# An antibody Fv against an archaeal OB domain-containing protein

Target, an OB domain-containing protein from Archaea: MIQIKISELSVGSSDVSIEGTVAEKGEVREVNTRFGSKKVCDFTIEDDSGKIKFSLWEEAIETAKEGDKVSVAGAYVTEWNGTLQLNIPRNGTFEVKK

Starting heavy and light chains, each numbered sequentially: VH: QVQLQESGPGLVKPSETLSLTCTVSGGSVDSYREDWGWIRQPPGKGLEWIGSIYNAEETLYNPSLKSRVTISVDTSKNQFSLKMNSMTAADTAVYYCARMVWFFNRETYKILGAAIDYWGQGTLVTVSS VL: QSALTQPPSVSGAPGQRVAISCTGSSANIEDPDGVHWYQQLPRTAPKLLIYGANKRHSGVPDRFSGSQSGTSASLVITGLQPEDEADYFCQSWDDSLKADVFGTGTKVTVL

This is the structural model for those sequences.
């Protein structure tokens, strides 16, 4: 698993590791999905190379706040409307560092 | 680069149960923004969604097939499976496993539906005595 | 079983424009951005072409475009090429059925 800077991410990047700081925690929202209502919250992680948006879902939302230093492993990158998004699957790791 | 690969028997006798497995690489079967599904296509005909599973536990089935279908996940092998009971000749089809990705509009906080961004290669299942 | 109607076939010469309609009901197409399109080349699995009514999947040429209005959606191919000869399917979620539904399929023939 390769530690990588945010600016190096591209569509289709998988099994990536990054470290950064939570620059922004958005509002917790409920969205209706085909499997019922789910909670989602958008975050922004930044490092010295850039920023990337990501969403945490359900119980994972409460693990992080603005200013937290975080480590992400096992993530993958998708694109929506030309904007890259980091996705942290349940089996990936998202950890808040001390 | 997610890859999906179906495996299972190509021939099933009438009234017996079909069991297919999809092995996923390059992604995880229990994620929060997608579900994992089965689609079938009878020879020379259109596509039919069979059902999906979300987060390794929540299932959603096509109502026309619901009484005969079970979809499950083995997270340790990164696989999901289809079990379909009481097979008949009308069930002869190519069966595809699929990743169904939720498209999420961050301006409206609205799910734009689920599209299939990765398909398996498909496996022909023939129901014959 | 399908709740979405497509013409069985359309054709055009190389370089021309073809359009494929996908007609449904308020239970399935009325969500703006809820229609997806797939290309199926002979003897292959389908591939995602257009999602969310008008967004091209990664690697799809810009001669493919989509739109949606009311209970209808449309896929347009401009600059038609021989490799575009394939079957095309629309798809949406049908909230009345609680099921994903596909269109009946359209064969595109390049003359």
């Amino acid at each position: 698993m390769i530690q990588i800077k945010i600016s190096e991410l591209s569509v289709g990047s998988s099994d990536v590791s990054i470290e950064g700081t939570v620059a922004e925690k958005g509002e917790v929202r409920e969205v209706n999905t085909r499997f019922g209502s789910k909670k989602v919250c958008d975050f922004t992680i930044e490092d010295d190379s850039g920023k990337i948006k990501f969403s945490l879902w359900e119980e994972a939302i409460e693990t992080a706040k603005e200013g937290d230093k975080v480590s992400v492993a096992g993530a993958y990158v998708t694109e929506w409307n030309g904007t890259l998004q980091l996705n942290i699957p349940r089996n990936g790791t998202f950890e808040v560092k001390k | 680069q997610v890859q999906l690969q179906e495996s299972g028997p190509g021939l099933v006798k009438p009234s017996e149960t079909l069991s297919l497995t999809c092995t996923v690489s390059g992604g995880s079967v229990d994620s929060y923004r997608e579900d994992w599904g089965w689609i079938r296509q009878p020879p020379g005909k259109g596509l039919e969604w069979i059902g999906s599973i979300y987060n390794a536990e929540e299932t959603l089935y096509n109502p026309s097939l619901k009484s005969r279908v079970t979809i499950s996940v083995d997270t340790s092998k990164n696989q999901f499976s289809l079990k379909m009971n009481s097979m008949t000749a009308a069930d002869t089809a190519v069966y595809y496993c699929a990743r169904m990705v939720w498209f999420f509009n961050r301006e409206t906080y609205k799910i734009l539906g689920a599209a299939i961004d990765y398909w398996g290669q498909g496996t022909l299942v023939t129901v014959s005595s | 079983q399908s709740a979405l109607t497509q013409p069985p076939s359309v054709s055009g010469a190389p370089g021309q424009r073809v359009a494929i309609s996908c007609t449904g009901s308020s239970a399935n197409i009325e969500d703006p951005d809820g229609v997806h399109w797939y290309q199926q080349l002979p003897r292959t699995a389908p591939k995602l072409l257009i999602y969310g009514a008008n967004k091209r999947h990664s690697g799809v040429p810009d001669r493919f475009s989509g739109s949606q209005s009311g209970t209808s959606a449309s896929l347009v191919i401009t600059g038609l090429q021989p490799e575009d000869e394939a079957d095309y399917f629309c798809q949406s979620w049908d909230d009345s059925l609680k099921a994903d539904v596909f269109g009946t399929g359209t064969k595109v023939t390049v003359l």

All structures and binding effects here are computed predictions, and none has been measured.

## The loop at target Arg90

Design 1 makes the swap heavy Asp30Leu, where the aspartate rests against target Arg90 and shares a backbone hydrogen bond with it. The swap is predicted to strengthen binding, and this design becomes the reference. Leucine keeps both contacts and also lies against target Asn91, so nonpolar bulk probably serves better here than a negative charge.

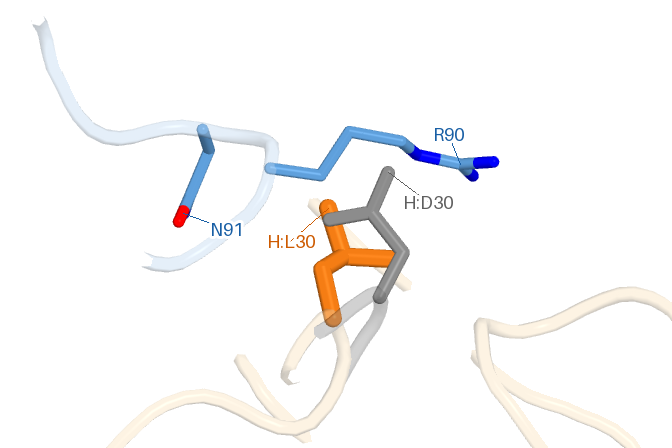
Heavy Asp30Leu beside target Arg90 and Asn91, with the old side chain gray, the new one orange and target residues blue. The close-ups each come from a single predicted structure, whose polar contacts are dashed; a bond that most other predictions lack is treated as absent in the text.

Design 2, heavy Leu30Asn, replaces the leucine that now covers target Arg90 and Asn91. It is a poorer predicted binder. Asparagine keeps a backbone hydrogen bond to Arg90 but packs against neither residue, and heavy Glu57 loses its salt bridge to Arg90. This supports the idea that leucine contributes through packing.

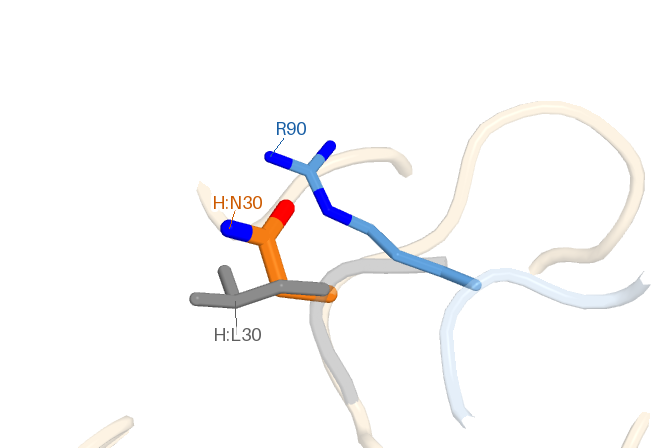
Heavy Leu30Asn near target Arg90, with the old binder laid onto the new pose.

## The surface around target Trp57

In design 3, heavy Trp102Tyr changes a ring that spans target Thr33, Phe35 and Trp57. This is predicted to impair binding. Tyrosine reaches only Thr33, apparently being too small to bridge to the two aromatic residues.

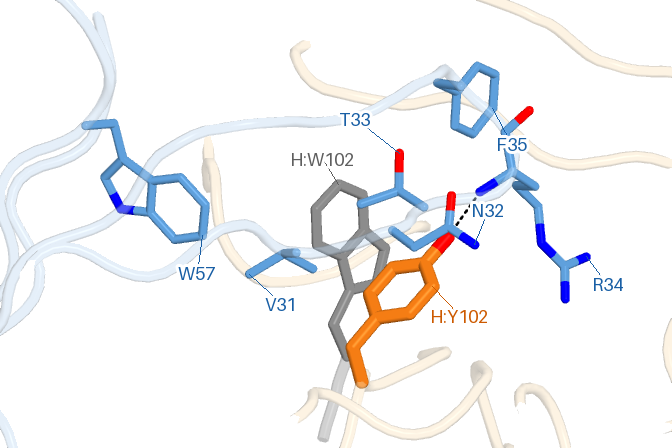
Heavy Trp102Tyr with target residues Val31 through Phe35 and Trp57.

Design 4 is heavy Arg33Glu, at an arginine that leans on target Trp57 and hydrogen-bonds to target Gln85. Predicted binding is about the same, and the swap is set aside. Glutamate makes both contacts, suggesting that the sign of the charge matters little.

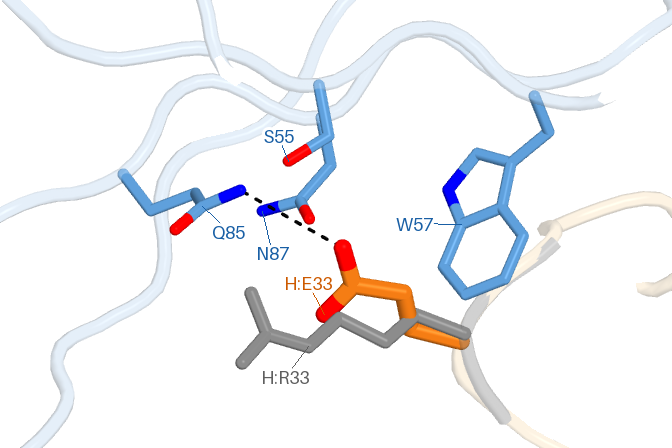
Heavy Arg33Glu among target Ser55, Trp57, Gln85 and Asn87.

## Around target Arg34, Phe35 and Arg90

Design 5 carries heavy Asn55Glu/Leu60Val. The asparagine meets target Arg90 through packing and a backbone hydrogen bond, while the leucine touches target Arg34 and Phe35. The pair is predicted to weaken binding. Glutamate forms a salt bridge with Arg90, but heavy Glu57 loses its own, and the shorter valine misses Arg34. Trading one salt bridge for another may gain nothing, though neither swap can be blamed individually.

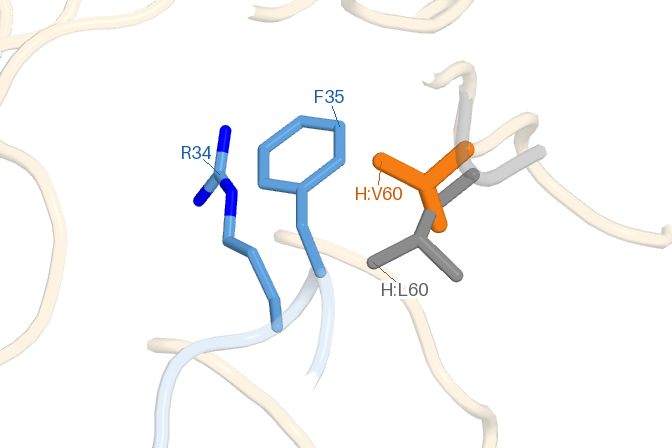
Heavy Leu60Val beside target Arg34 and Phe35.

Design 6 joins heavy Asp35Tyr/Ser52Met with light Trp93Asp. All three original residues meet target Arg34, by a salt bridge, a hydrogen bond and packing respectively, and the aspartate also touches target Phe35. The result is a far poorer predicted binder. It has no reliable modelled placement, so new contacts cannot be read, but disturbing three partners of one arginine is a plausible cause.

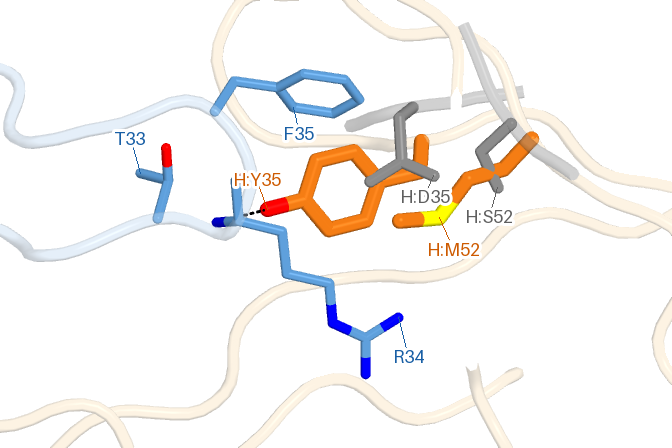
Heavy Asp35Tyr/Ser52Met near target Thr33, Arg34 and Phe35.

Design 7 combines heavy Asn55Leu/Met100Gln with light Asp33Phe. The asparagine sits against target Arg90, the methionine only grazes target Arg34, and the aspartate has no consistent target contact. Together the swaps are predicted to improve binding, and all three enter the reference. Leucine preserves the Arg90 contacts, glutamine hydrogen-bonds to Arg34, and phenylalanine finds no stable partner in this model. The added hydrogen bond and a more nonpolar surface against Arg90 may both help, but their effects are not separated.

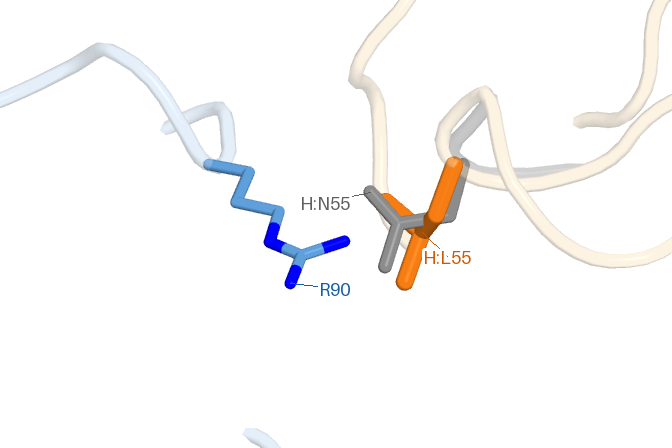
Heavy Asn55Leu next to target Arg90.

For design 8, heavy Trp102His/Ala114Trp accompanies light Trp93Asp. The heavy tryptophan covers target Thr33 and Phe35, the alanine scarcely reaches target Arg34, and the light tryptophan lies against that arginine. Predicted binding weakens. Heavy Trp114 now packs against Arg34, but light Asp93 leaves the interface and heavy His102 retains only Thr33. As in design 3, a smaller ring loses Phe35, which may account for part of the decline.

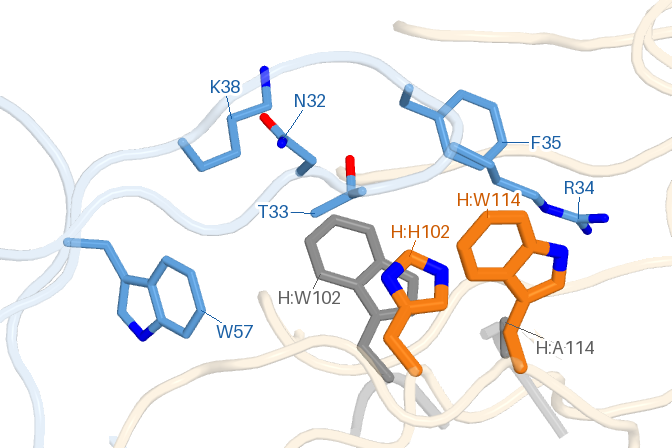
Heavy Trp102His/Ala114Trp with target Asn32 through Phe35, Lys38 and Trp57.

## Heavy CDR1 and the neighbors of target Arg34

Design 9 introduces heavy Ser31Gly/Arg33Glu. In the reference, the serine hydrogen-bonds to target Tyr76, and the arginine bonds to target Ser55 while resting on target Trp57. This is a better predicted binder and becomes the reference. Glycine only brushes target Tyr76 and Pro89, and glutamate keeps the Trp57 contact. Elsewhere, heavy Ser28, Phe104 and Asn105 gain contacts with target Asn91, Val40 and Trp80 respectively. Glycine may let the loop settle differently, although Arg33Glu was tested alone only on an earlier reference, so the credit remains uncertain.

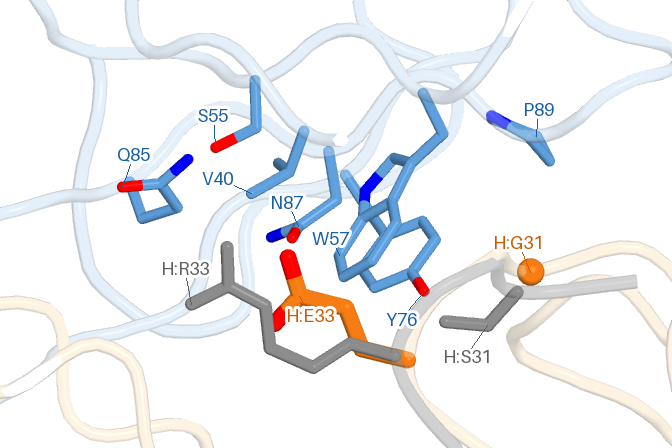
Heavy Ser31Gly/Arg33Glu near target Ser55, Trp57, Tyr76 and Pro89.

Design 10, heavy Ala114Val, enlarges an alanine that now packs against target Arg34. Predicted binding is essentially unchanged, so alanine stays. Valine makes only glancing contact with the arginine, and its extra bulk seems to add nothing useful.

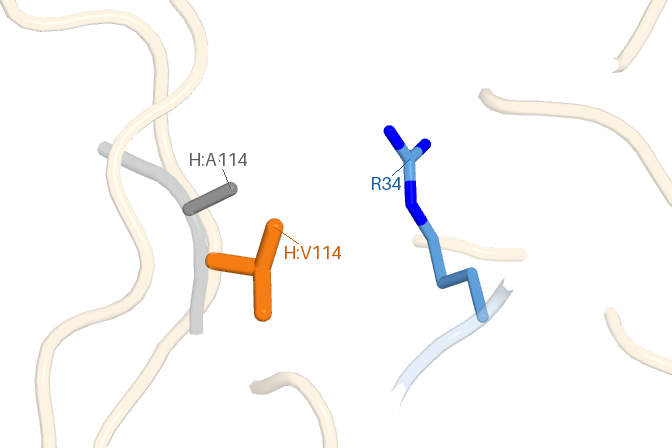
Heavy Ala114Val beside target Arg34.

Design 11 is heavy Tyr32Leu/Ser52Thr. The tyrosine lies across target Trp57, Pro89 and Arg90, whereas the serine hardly meets target Arg34 and Phe35. These swaps are predicted to impair binding. Threonine stays equally peripheral and leucine holds only Trp57, making the loss of the broad ring the likelier cause.

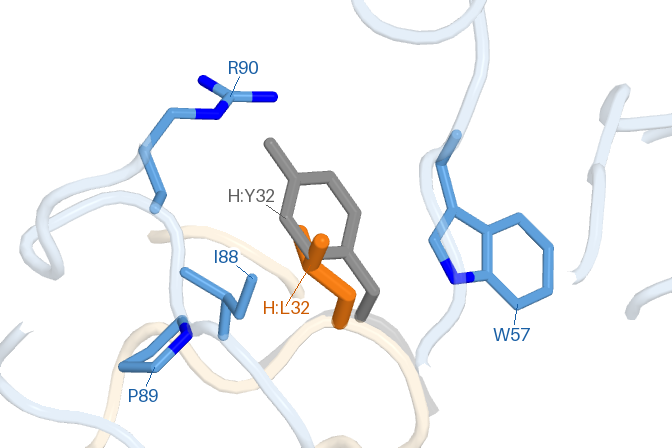
Heavy Tyr32Leu with target Trp57, Ile88, Pro89 and Arg90.

Design 12 brings together heavy Leu30Tyr/Gly31Leu/Asp35Tyr. The leucine covers target Arg90 and Asn91, the glycine skims target Tyr76 and Pro89, and the aspartate pairs with target Arg34 beside Phe35. The combination is predicted to weaken binding greatly. Every new side chain packs against those same neighbors, but a hydrogen bond replaces the Arg34 salt bridge. Heavy Ser28 also loses target Pro89 and Asn91, and heavy Glu34 loses Tyr76. Three larger residues may push the loop out of position.

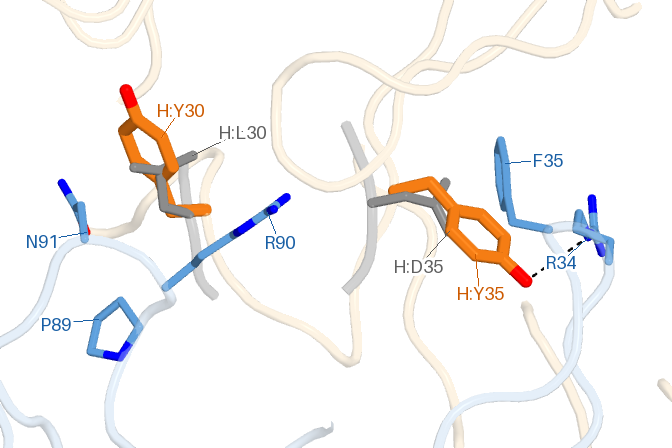
Heavy Leu30Tyr/Asp35Tyr with target Arg34, Phe35, Pro89, Arg90 and Asn91.

In design 13, heavy Asp35Tyr/Leu60Ala alters two residues that both contact target Arg34 and Phe35, the aspartate through a salt bridge to the arginine. Predicted binding holds roughly level, and the reference stands. Tyrosine packs against both target residues, while alanine keeps only Phe35. The salt bridge is therefore dispensable in this setting, perhaps because the ring's packing compensates or alanine makes room for it. Tyrosine alone thus need not explain designs 6 and 12.

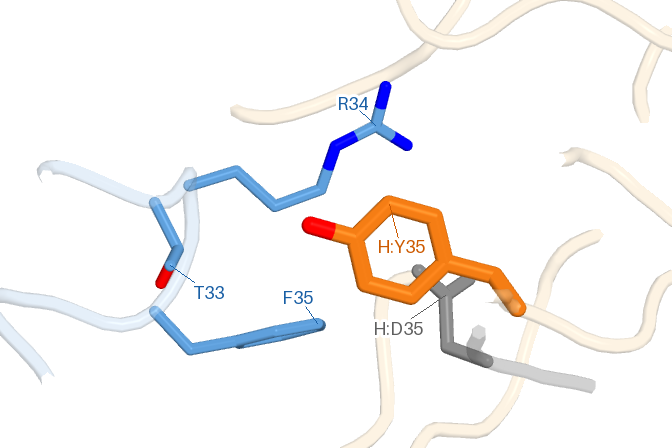
Heavy Asp35Tyr near target Thr33, Arg34 and Phe35.

## Target Asp42, Lys38 and Phe35

Design 14 makes heavy Tyr54Lys/Arg106Tyr. The tyrosine rests on target Phe35, and the arginine forms a salt bridge with target Asp42 and hydrogen bonds with target Ser55 and Gln85. It is a much poorer predicted binder. Lysine still touches Phe35, but the new tyrosine only skirts target Asp42, Lys53 and Trp80. Losing the arginine's polar network is probably the main cost, though that swap is not tested alone.

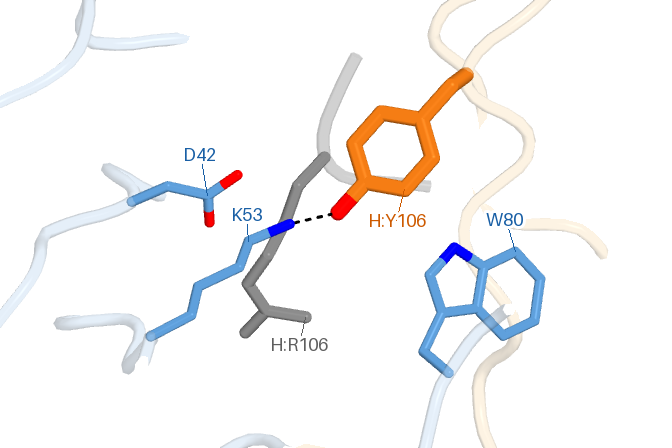
Heavy Arg106Tyr near target Asp42, Lys53 and Trp80, with the old binder laid onto the new pose.

Design 15 pairs heavy Glu58Leu/Glu107His with light Trp93Lys. Heavy Glu58 touches target Phe35 and forms a salt bridge with target Lys38, heavy Glu107 just reaches target Asn81, and the tryptophan lies against target Arg34. The set is predicted to impair binding. Leucine keeps Phe35 but loses the salt bridge, histidine makes no lasting contact, and lysine packs against Arg34. Removing two acids and placing a positive charge beside arginine may suit this basic patch poorly.

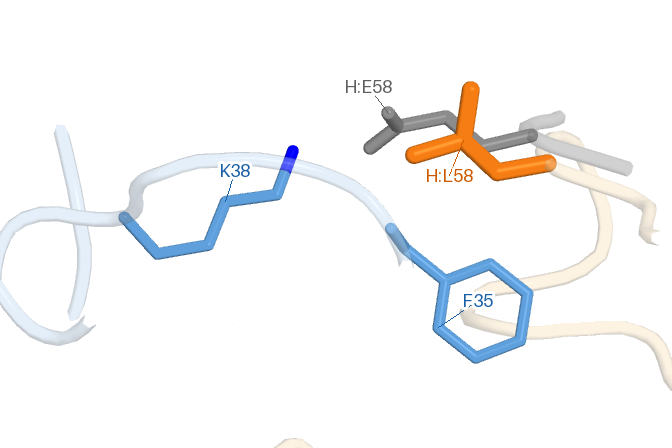
Heavy Glu58Leu beside target Phe35 and Lys38.

## The complex and the target's preferences

Design 9 is the best overall and a far better predicted binder than the start. It carries heavy Asp30Leu/Ser31Gly/Arg33Glu/Asn55Leu/Met100Gln and light Asp33Phe. In its confidently modelled interface, light Phe33 does pack against target Asn32, Thr33 and Arg34.

Its sequences are: VH: QVQLQESGPGLVKPSETLSLTCTVSGGSVLGYEEDWGWIRQPPGKGLEWIGSIYLAEETLYNPSLKSRVTISVDTSKNQFSLKMNSMTAADTAVYYCARQVWFFNRETYKILGAAIDYWGQGTLVTVSS VL: QSALTQPPSVSGAPGQRVAISCTGSSANIEDPFGVHWYQQLPRTAPKLLIYGANKRHSGVPDRFSGSQSGTSASLVITGLQPEDEADYFCQSWDDSLKADVFGTGTKVTVL

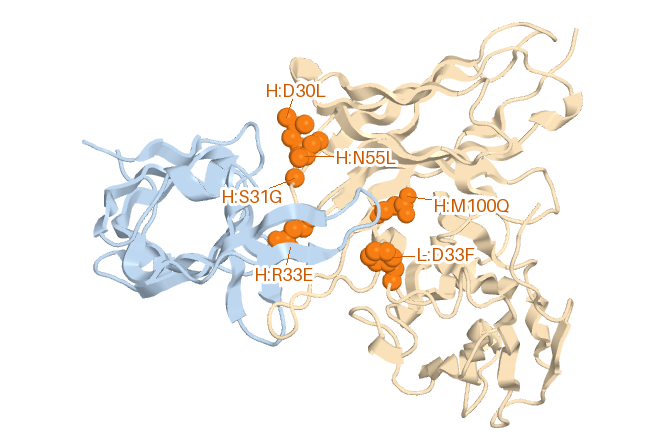
The whole final complex, with the target pale blue, the binder pale orange and side chains that differ from the start as orange spheres.

Around target Pro89, Arg90 and Asn91, the predictions favor nonpolar and aromatic packing: leucine at heavy 30 and, on evidence from combined swaps, tyrosine at heavy 32, leucine at heavy 55 and glycine at heavy 31. Heavy Glu57 supplies the countercharge to Arg90.

Target Thr33 and Phe35 are best covered by a large ring, tryptophan at heavy 102. The nearby target Arg34 and Lys38 meet acids at heavy 35, light 100 and heavy 58, although the first can give way to tyrosine alongside heavy Ala60. Light Trp93 packs against Arg34, and every combination that replaces it is a poorer predicted binder. Target Asp42, Ser55 and Gln85 appear to favor arginine at heavy 106, while heavy Phe104, Tyr109 and Ile111, never varied here, cover the patch around target Val31.

The predictions argue against small polar residues at heavy 30, smaller rings at heavy 102, enlarging several heavy CDR1 residues together, removing the arginine that faces target Asp42, and changing several partners of target Arg34 at once.